A phenylalanine, set in a loop at one end of a site built mostly from strands, was the most distinctive residue on this target, a carboxypeptidase regulatory-like domain-containing protein from Gemmata. The binder was a three-helix miniprotein of 63 residues. All structures here were modeled, so every effect on binding is a prediction, not a measurement.

Target sequence: MSNRNRMWTRALFAAAVLTSAFLAGCGGTPKAEVTGTVTLDGVPVENGIIQFYPAGGAGQSVGGGIEKGKYKVEASVGEMTVTINASKVVGKHKMFDTKESPEVDTLQELVPDEYNKTSTLKVTFKEGVNENVNFELKSTKKKK

Starting binder: DKKRDKIMYIEYSHQFAILYKNARSKKLKKIIEKKYKKFMKGEISLKEAFKILQILKIMVLND

A model of the two together, with the target as the first chain:
Amino acid sequence: MSNRNRMWTRALFAAAVLTSAFLAGCGGTPKAEVTGTVTLDGVPVENGIIQFYPAGGAGQSVGGGIEKGKYKVEASVGEMTVTINASKVVGKHKMFDTKESPEVDTLQELVPDEYNKTSTLKVTFKEGVNENVNFELKSTKKKK
Amino acid sequence: DKKRDKIMYIEYSHQFAILYKNARSKKLKKIIEKKYKKFMKGEISLKEAFKILQILKIMVLND
Repeated sequence: MSNRNRMWTRALFAAAVLTSAFLAGCGGTPKAEVTGTVTLDGVPVENGIIQFYPAGGAGQSVGGGIEKGKYKVEASVGEMTVTINASKVVGKHKMFDTKESPEVDTLQELVPDEYNKTSTLKVTFKEGVNENVNFELKSTKKKK
Repeated sequence: DKKRDKIMYIEYSHQFAILYKNARSKKLKKIIEKKYKKFMKGEISLKEAFKILQILKIMVLND
């Protein structure tokens, strides 16, 4: 009957062990492996680019290609602002005002400005695998 | 993969062209021209080009 208070001491010790497991975390820059899809009016974006910018200004921005509506990137953990462009090649033009200038593709943007130039799209990534990070875009996003 | 890399190359080339057009100073236009020529030659990777384009965008905004 003399040791009831010592039983509570053992319970507190077990809690301390769980706390020390928390301290085993990595001090480096955590990474997110992100996969997902992009559609425009329910149709997979054939060719495009998706970009992720840290909302807090910390961490690295990353871009990835969209092919047949699918993309994969390795990003920073945390909240990201997302920009999406769905581009169609409609021609070529000279890049520079010189005779020997290389040509670059002329692109037609298929996605409204609210998904790129003025994007407020947000997503938050956890460390490790982030699957089914999907974006369903509308070409005529109007309030009714 | 190789198809997504081609898509990114086309988009980054377009971004270089926009920045070149929007740059006001001859010095900044020359910097963009030099970076794009290295990118065309494969001397700048897609990851490097993405970072360079972010820096160039800031420089054009402050030009």

Binder helix 1 lay along the target's strands, helix 2 met the loop bearing that phenylalanine, Phe96, and helix 3 reached the target's Tyr53. Each mutant was compared with the parent, the best design up to that point. All swaps were in the binder.

## Mutant 1

Ser13 to Thr and Ala17 to Tyr altered helix 1. Both old residues grazed target Val104, and Ala17 also brushed target His93 and Met95. The mutant ranked higher and became the parent. Thr13 packed against Val104 and Tyr17 against His93 and Met95, although binder Ile10 lost target Asp105. The larger side chains probably filled spare room.

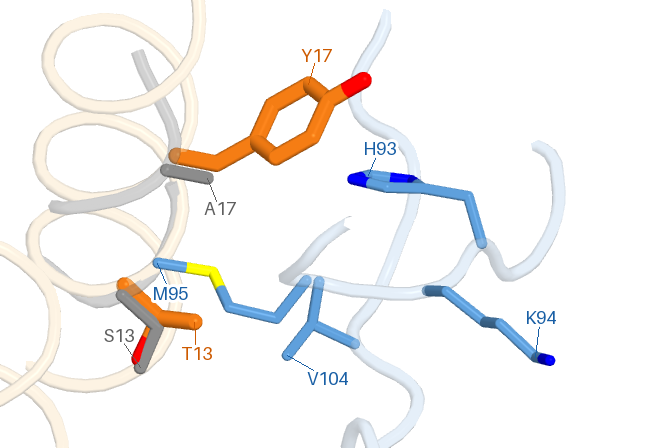
Ser13 to Thr and Ala17 to Tyr near target His93, Met95 and Val104, with old side chains gray, new ones orange and target residues blue. Throughout, dashed lines are the polar contacts of just the one model drawn; the text counts only contacts that most of the models share.

## Mutant 2

Ile10, resting on target Leu107, became Glu, and Glu33, against target Phe96, became Asn. The pair was computed to be strongly unfavorable. No reliable binding pose emerged. A carboxylate may have been a poor neighbor for leucine and the nearby target Asp105.

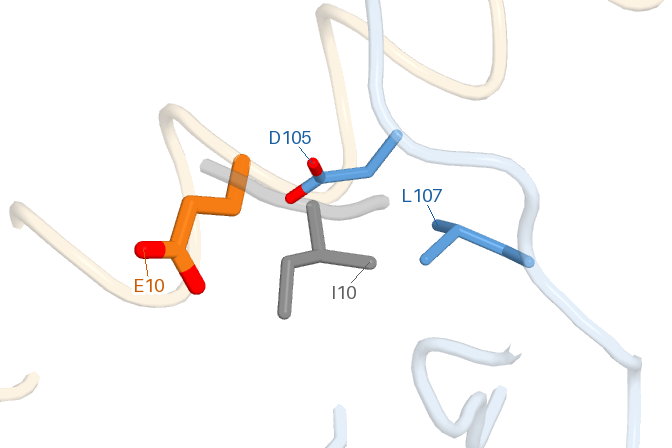
Ile10 to Glu beside target Asp105 and Leu107.

## Mutant 3

Ile10 to Thr and Tyr17 to Asp replaced the partners of target Leu107 and of target His93 and Met95, respectively. This mutant ranked lower. Those contacts survived, and both Asp17 and binder Lys21 hydrogen-bonded to His93. The new bonds perhaps could not make up for the reduced nonpolar surface.

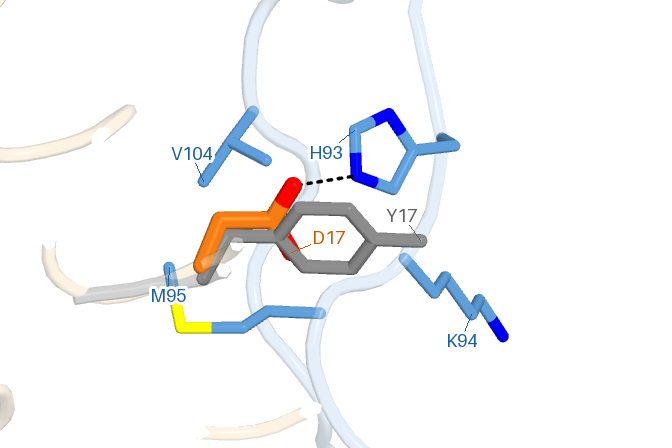
Tyr17 to Asp near target His93, Met95 and Val104.

## Mutant 4

The swaps were Lys3 to Arg, Tyr17 to His and Lys37 to Met. Lys3 had lain against target Glu67, Tyr17 against His93 and Met95, and Lys37 only lightly against Phe96. The ranking was essentially unchanged, and the parent stayed. Arg3 formed a salt bridge with Glu67 but approached the target's positive Lys68. His17 kept its packing and hydrogen-bonded to His93, while Met37 met target Phe96 and Pro102. The added contacts brought no net benefit.

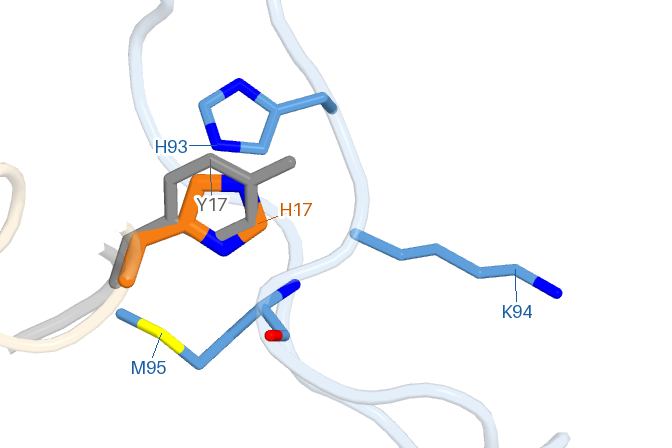
Tyr17 to His beside target His93, Lys94 and Met95.

## Mutant 5

Arg4 to Tyr replaced a residue that packed on target Gly65 and hydrogen-bonded to the target's Lys70 backbone. With it came Tyr17 to Phe, at target His93 and Met95, and Tyr20 to His, at target Phe96. The combination was predicted to diminish binding sharply. Phe17 and His20 kept the same partners, but Tyr4 traded both of arginine's contacts for Glu67. Losing a positive charge near that acid, or shrinking the ring at position 20, could have contributed.

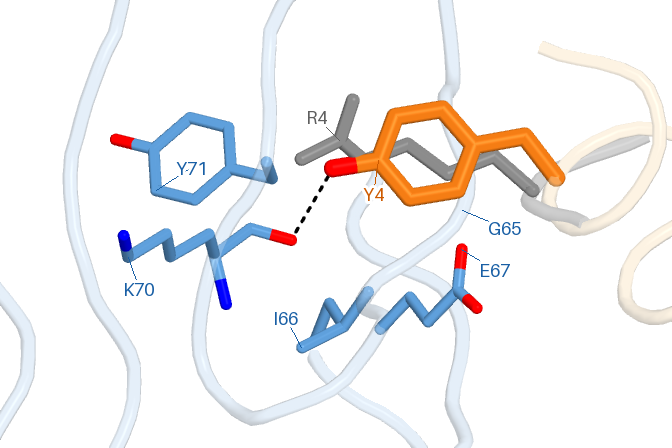
Arg4 to Tyr near target Gly65, Glu67 and Lys70.

## Mutant 6

Arg4, at target Gly65 and Lys70, became Lys. Phe50, nestled against target Gln51, Tyr53, Ser61 and Val62, became Tyr. The result was far inferior by the score. Lys4 lay on target Gly64 and Gly65, Tyr50 retained only Tyr53, and binder Ile7 and Met8 each lost a contact. The added hydroxyl may have unseated the ring.

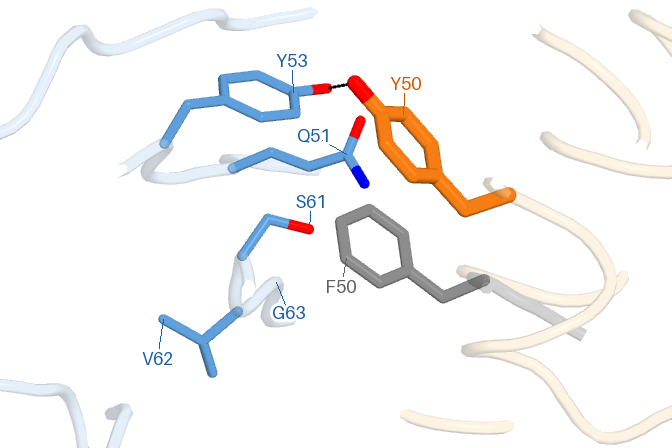
Phe50 to Tyr among target Gln51, Tyr53, Ser61 and Val62.

## Mutant 7

Tyr20 to Phe and Met40 to Phe changed residues touching target Phe96 and Pro102, respectively, while Phe50 to Tyr revisited the patch around target Tyr53. The mutant ranked much lower. Phe20 held its contact, but Phe40 found no stable partner. Tyr50 hydrogen-bonded to Tyr53 and Ser61 yet again lost Val62, suggesting that this patch suited a plain ring better.

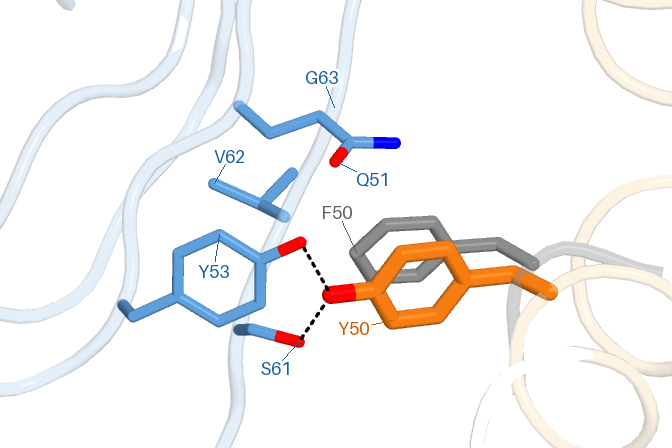
Phe50 to Tyr with target Gln51, Tyr53, Ser61 and Val62.

## Mutant 8

Tyr20 to Thr and Tyr36 to Leu replaced two rings that touched target Phe96, the second also touching Met95. These swaps were computed to be highly unfavorable. Thr20 lost hold of the target, whereas Leu36 kept both partners. Binder Lys37 and Met40 gained contacts with the loop, but Thr13 left target Val104. The loop probably needed broader surfaces to lean on.

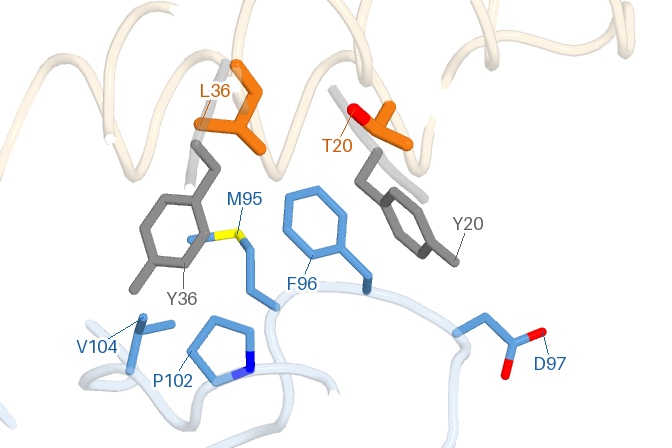
Tyr20 to Thr and Tyr36 to Leu around target Met95 and Phe96.

## Mutant 9

Tyr17, on target His93 and Met95, became Val, and Tyr36, on target Met95 and Phe96, became Ala. Binding was predicted to diminish greatly. Both new residues reached the same partners, and binder Lys37 and Met40 again met the loop. Small side chains presumably buried less surface, even with the same neighbors.

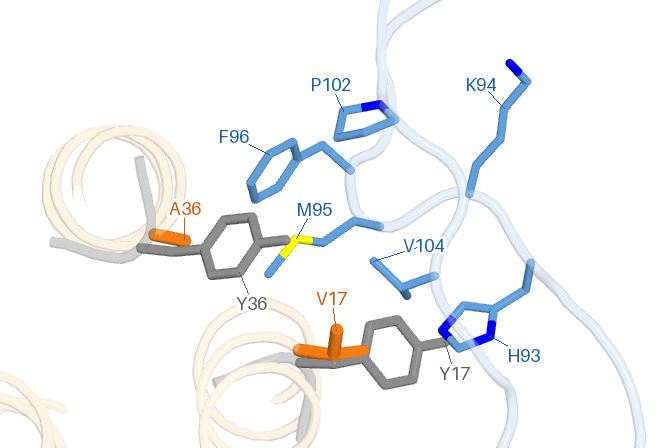
Tyr17 to Val and Tyr36 to Ala near target His93, Met95 and Phe96.

## Mutant 10

Ile10 to Phe enlarged the residue on target Leu107, and Tyr20 to Ala trimmed one on target Phe96. The mutant ranked far lower. The model could not place it with confidence, so crowding at one site and a gap at the other remained conjectures.

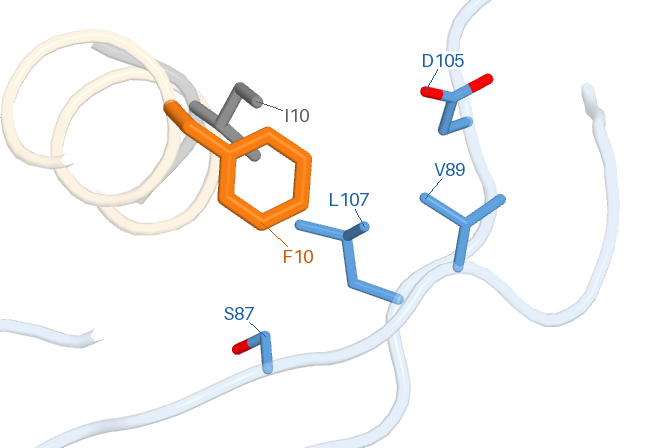
Ile10 to Phe near target Val89, Asp105 and Leu107.

## Mutant 11

Ile7, touching target Asn47, Gly48 and Glu67, became Leu, while Tyr12, touching target Ile49, became Asp. This pair was markedly inferior by the score. Its pose was uncertain, although a charge beside the nonpolar Ile49 was a plausible liability.

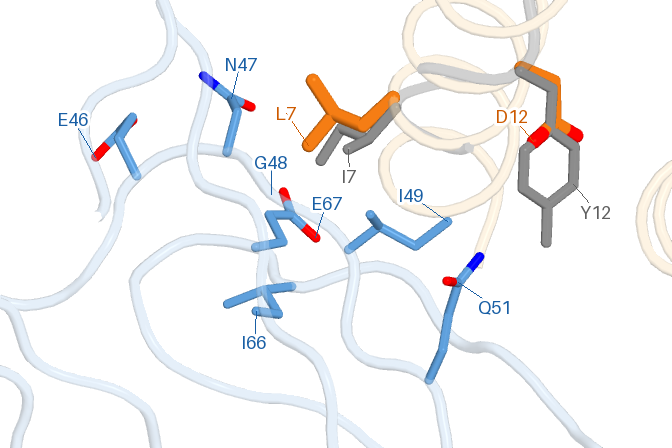
Ile7 to Leu and Tyr12 to Asp, overlaid on the parent's pose near target Asn47, Gly48, Ile49 and Glu67.

## Mutant 12

Asp1, which had no lasting target contact, became Ser, and Arg4, at target Gly65 and Lys70, became Lys. The swaps were predicted to boost binding, and both were carried forward. Ser1 skimmed target Glu67, while Lys4 packed against Gly65 and Glu67. Removing an acid near Glu67 may have eased repulsion. Lysine's presence here also pointed to Tyr50 as the likelier problem in mutant 6.

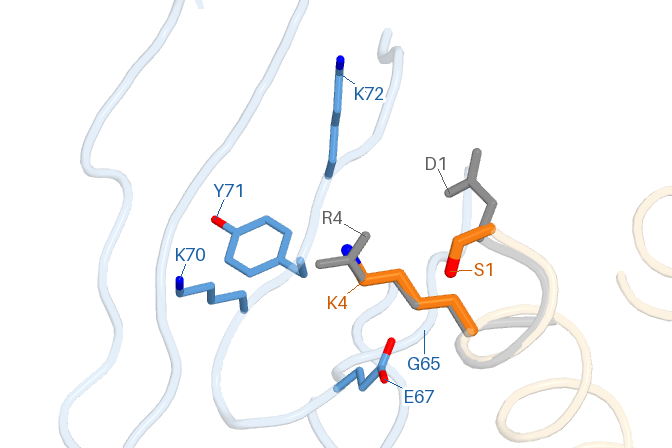
Asp1 to Ser and Arg4 to Lys near target Gly65, Glu67 and Lys70.

## Mutant 13

Lys3 to Glu and Glu33 to Lys reversed two charges, against target Glu67 and Phe96, respectively. The mutant ranked level with the parent and was not kept. Both positions retained their partners, and binder Gln54 hydrogen-bonded to target Ser61. Either these charges mattered little or their effects canceled.

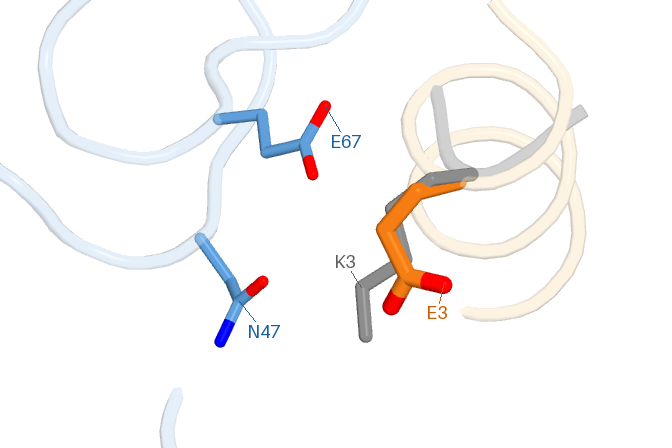
Lys3 to Glu beside target Asn47 and Glu67.

## Mutant 14

Ile10 to Lys, Glu11 to His and Tyr17 to Ile all fell in helix 1. Ile10 had touched target Leu107, and Tyr17 target His93 and Met95. Glu11 had packed on target Ile49 and hydrogen-bonded to Ser87. The trio was computed to be very unfavorable. Lys10 exchanged Leu107 for a salt bridge with Asp105, His11 kept the Ser87 bond and spread over more of the strands, and Ile17 added Val104. An exposed salt bridge may have been a poor substitute for nonpolar packing.

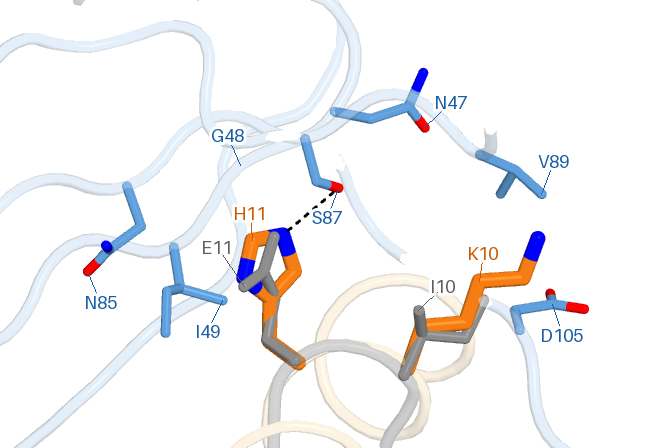
Ile10 to Lys and Glu11 to His near target Ile49, Asn85, Ser87 and Asp105.

## Mutant 15

Ile7, on target Asn47, Gly48 and Glu67, and Glu11, on target Ile49 and Ser87, each became Tyr. The mutant was inferior by the score. Tyr7 covered Asn47, Gly48 and Ile49 and hydrogen-bonded to the Ser87 backbone, while Tyr11 bonded to target Asn85 instead of Ser87. Binder Lys3 and Met40 lost their contacts. Two large rings one turn apart may have shifted the binder.

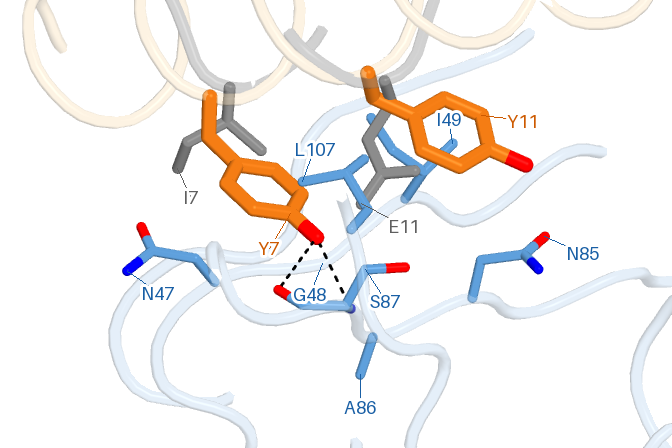
Ile7 to Tyr and Glu11 to Tyr near target Gly48, Ile49, Asn85 and Ser87.

## Mutant 16

Ile7 to Tyr was combined with Glu33 to Lys and Lys51 to Asn. Ile7 had touched target Asn47, Gly48 and Glu67, Glu33 had touched Phe96, and binder Lys51 had no regular partner. This mutant ranked higher and became the parent. Tyr7 repeated its packing and backbone hydrogen bond, Lys33 stayed on Phe96, and Asn51 brushed target Gln60. Glycine's lack of a side chain probably left room for the ring. The contrast with mutant 15 cast suspicion on Tyr11, though no swap was tested alone.

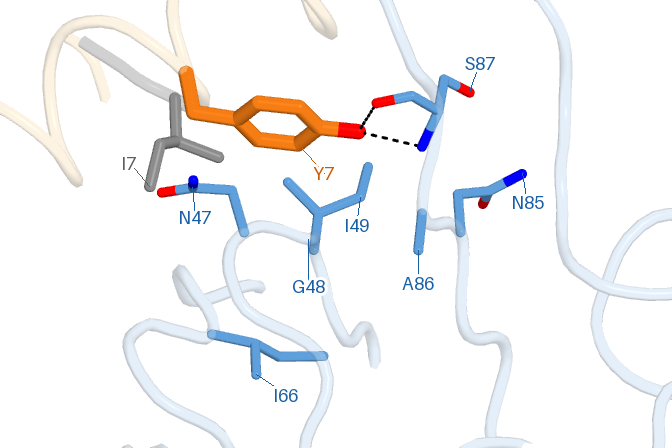
Ile7 to Tyr near target Asn47, Gly48, Ile49 and Ser87.

## The resulting design

Mutant 16 was the best overall, ranking far higher than the start, with a confidently modeled interface. It carried Ser1, Lys4, Tyr7, Thr13, Tyr17, Lys33 and Asn51.

Final binder: SKKKDKYMYIEYTHQFYILYKNARSKKLKKIIKKKYKKFMKGEISLKEAFNILQILKIMVLND

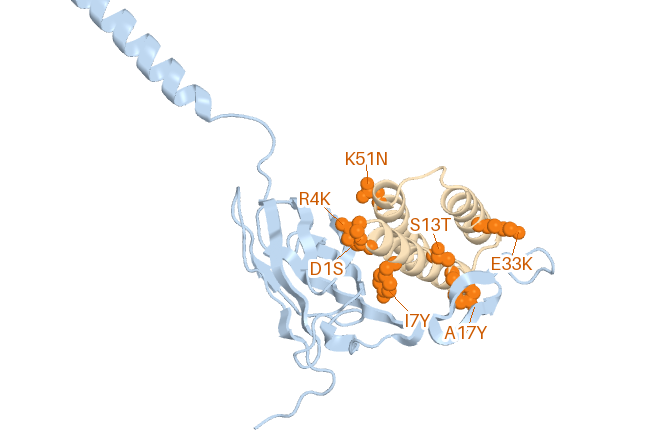
The final complex, with the target pale blue, the binder pale orange and side chains that differ from the start as orange spheres.

The predictions favored broad rings around the target's His93 to Phe96 stretch: Tyr20, Tyr36 and Tyr17, though histidine at 17 appeared tolerable. Along the strands, they favored Tyr7 over target Gly48, Ile10 on Leu107, Glu11 bonded to Ser87 and Thr13 on Val104. Phe50 suited the patch around target Val62, and a neutral residue 1 with Lys4 suited Glu67.

Because swaps came in groups, each preference was an inference. The changes to avoid appeared to be replacing Ile10, Glu11 or Tyr20, shrinking Tyr36, placing an acid at position 12 and adding a hydroxyl to Phe50. Extra polar bonds were generally not predicted to repay lost packing.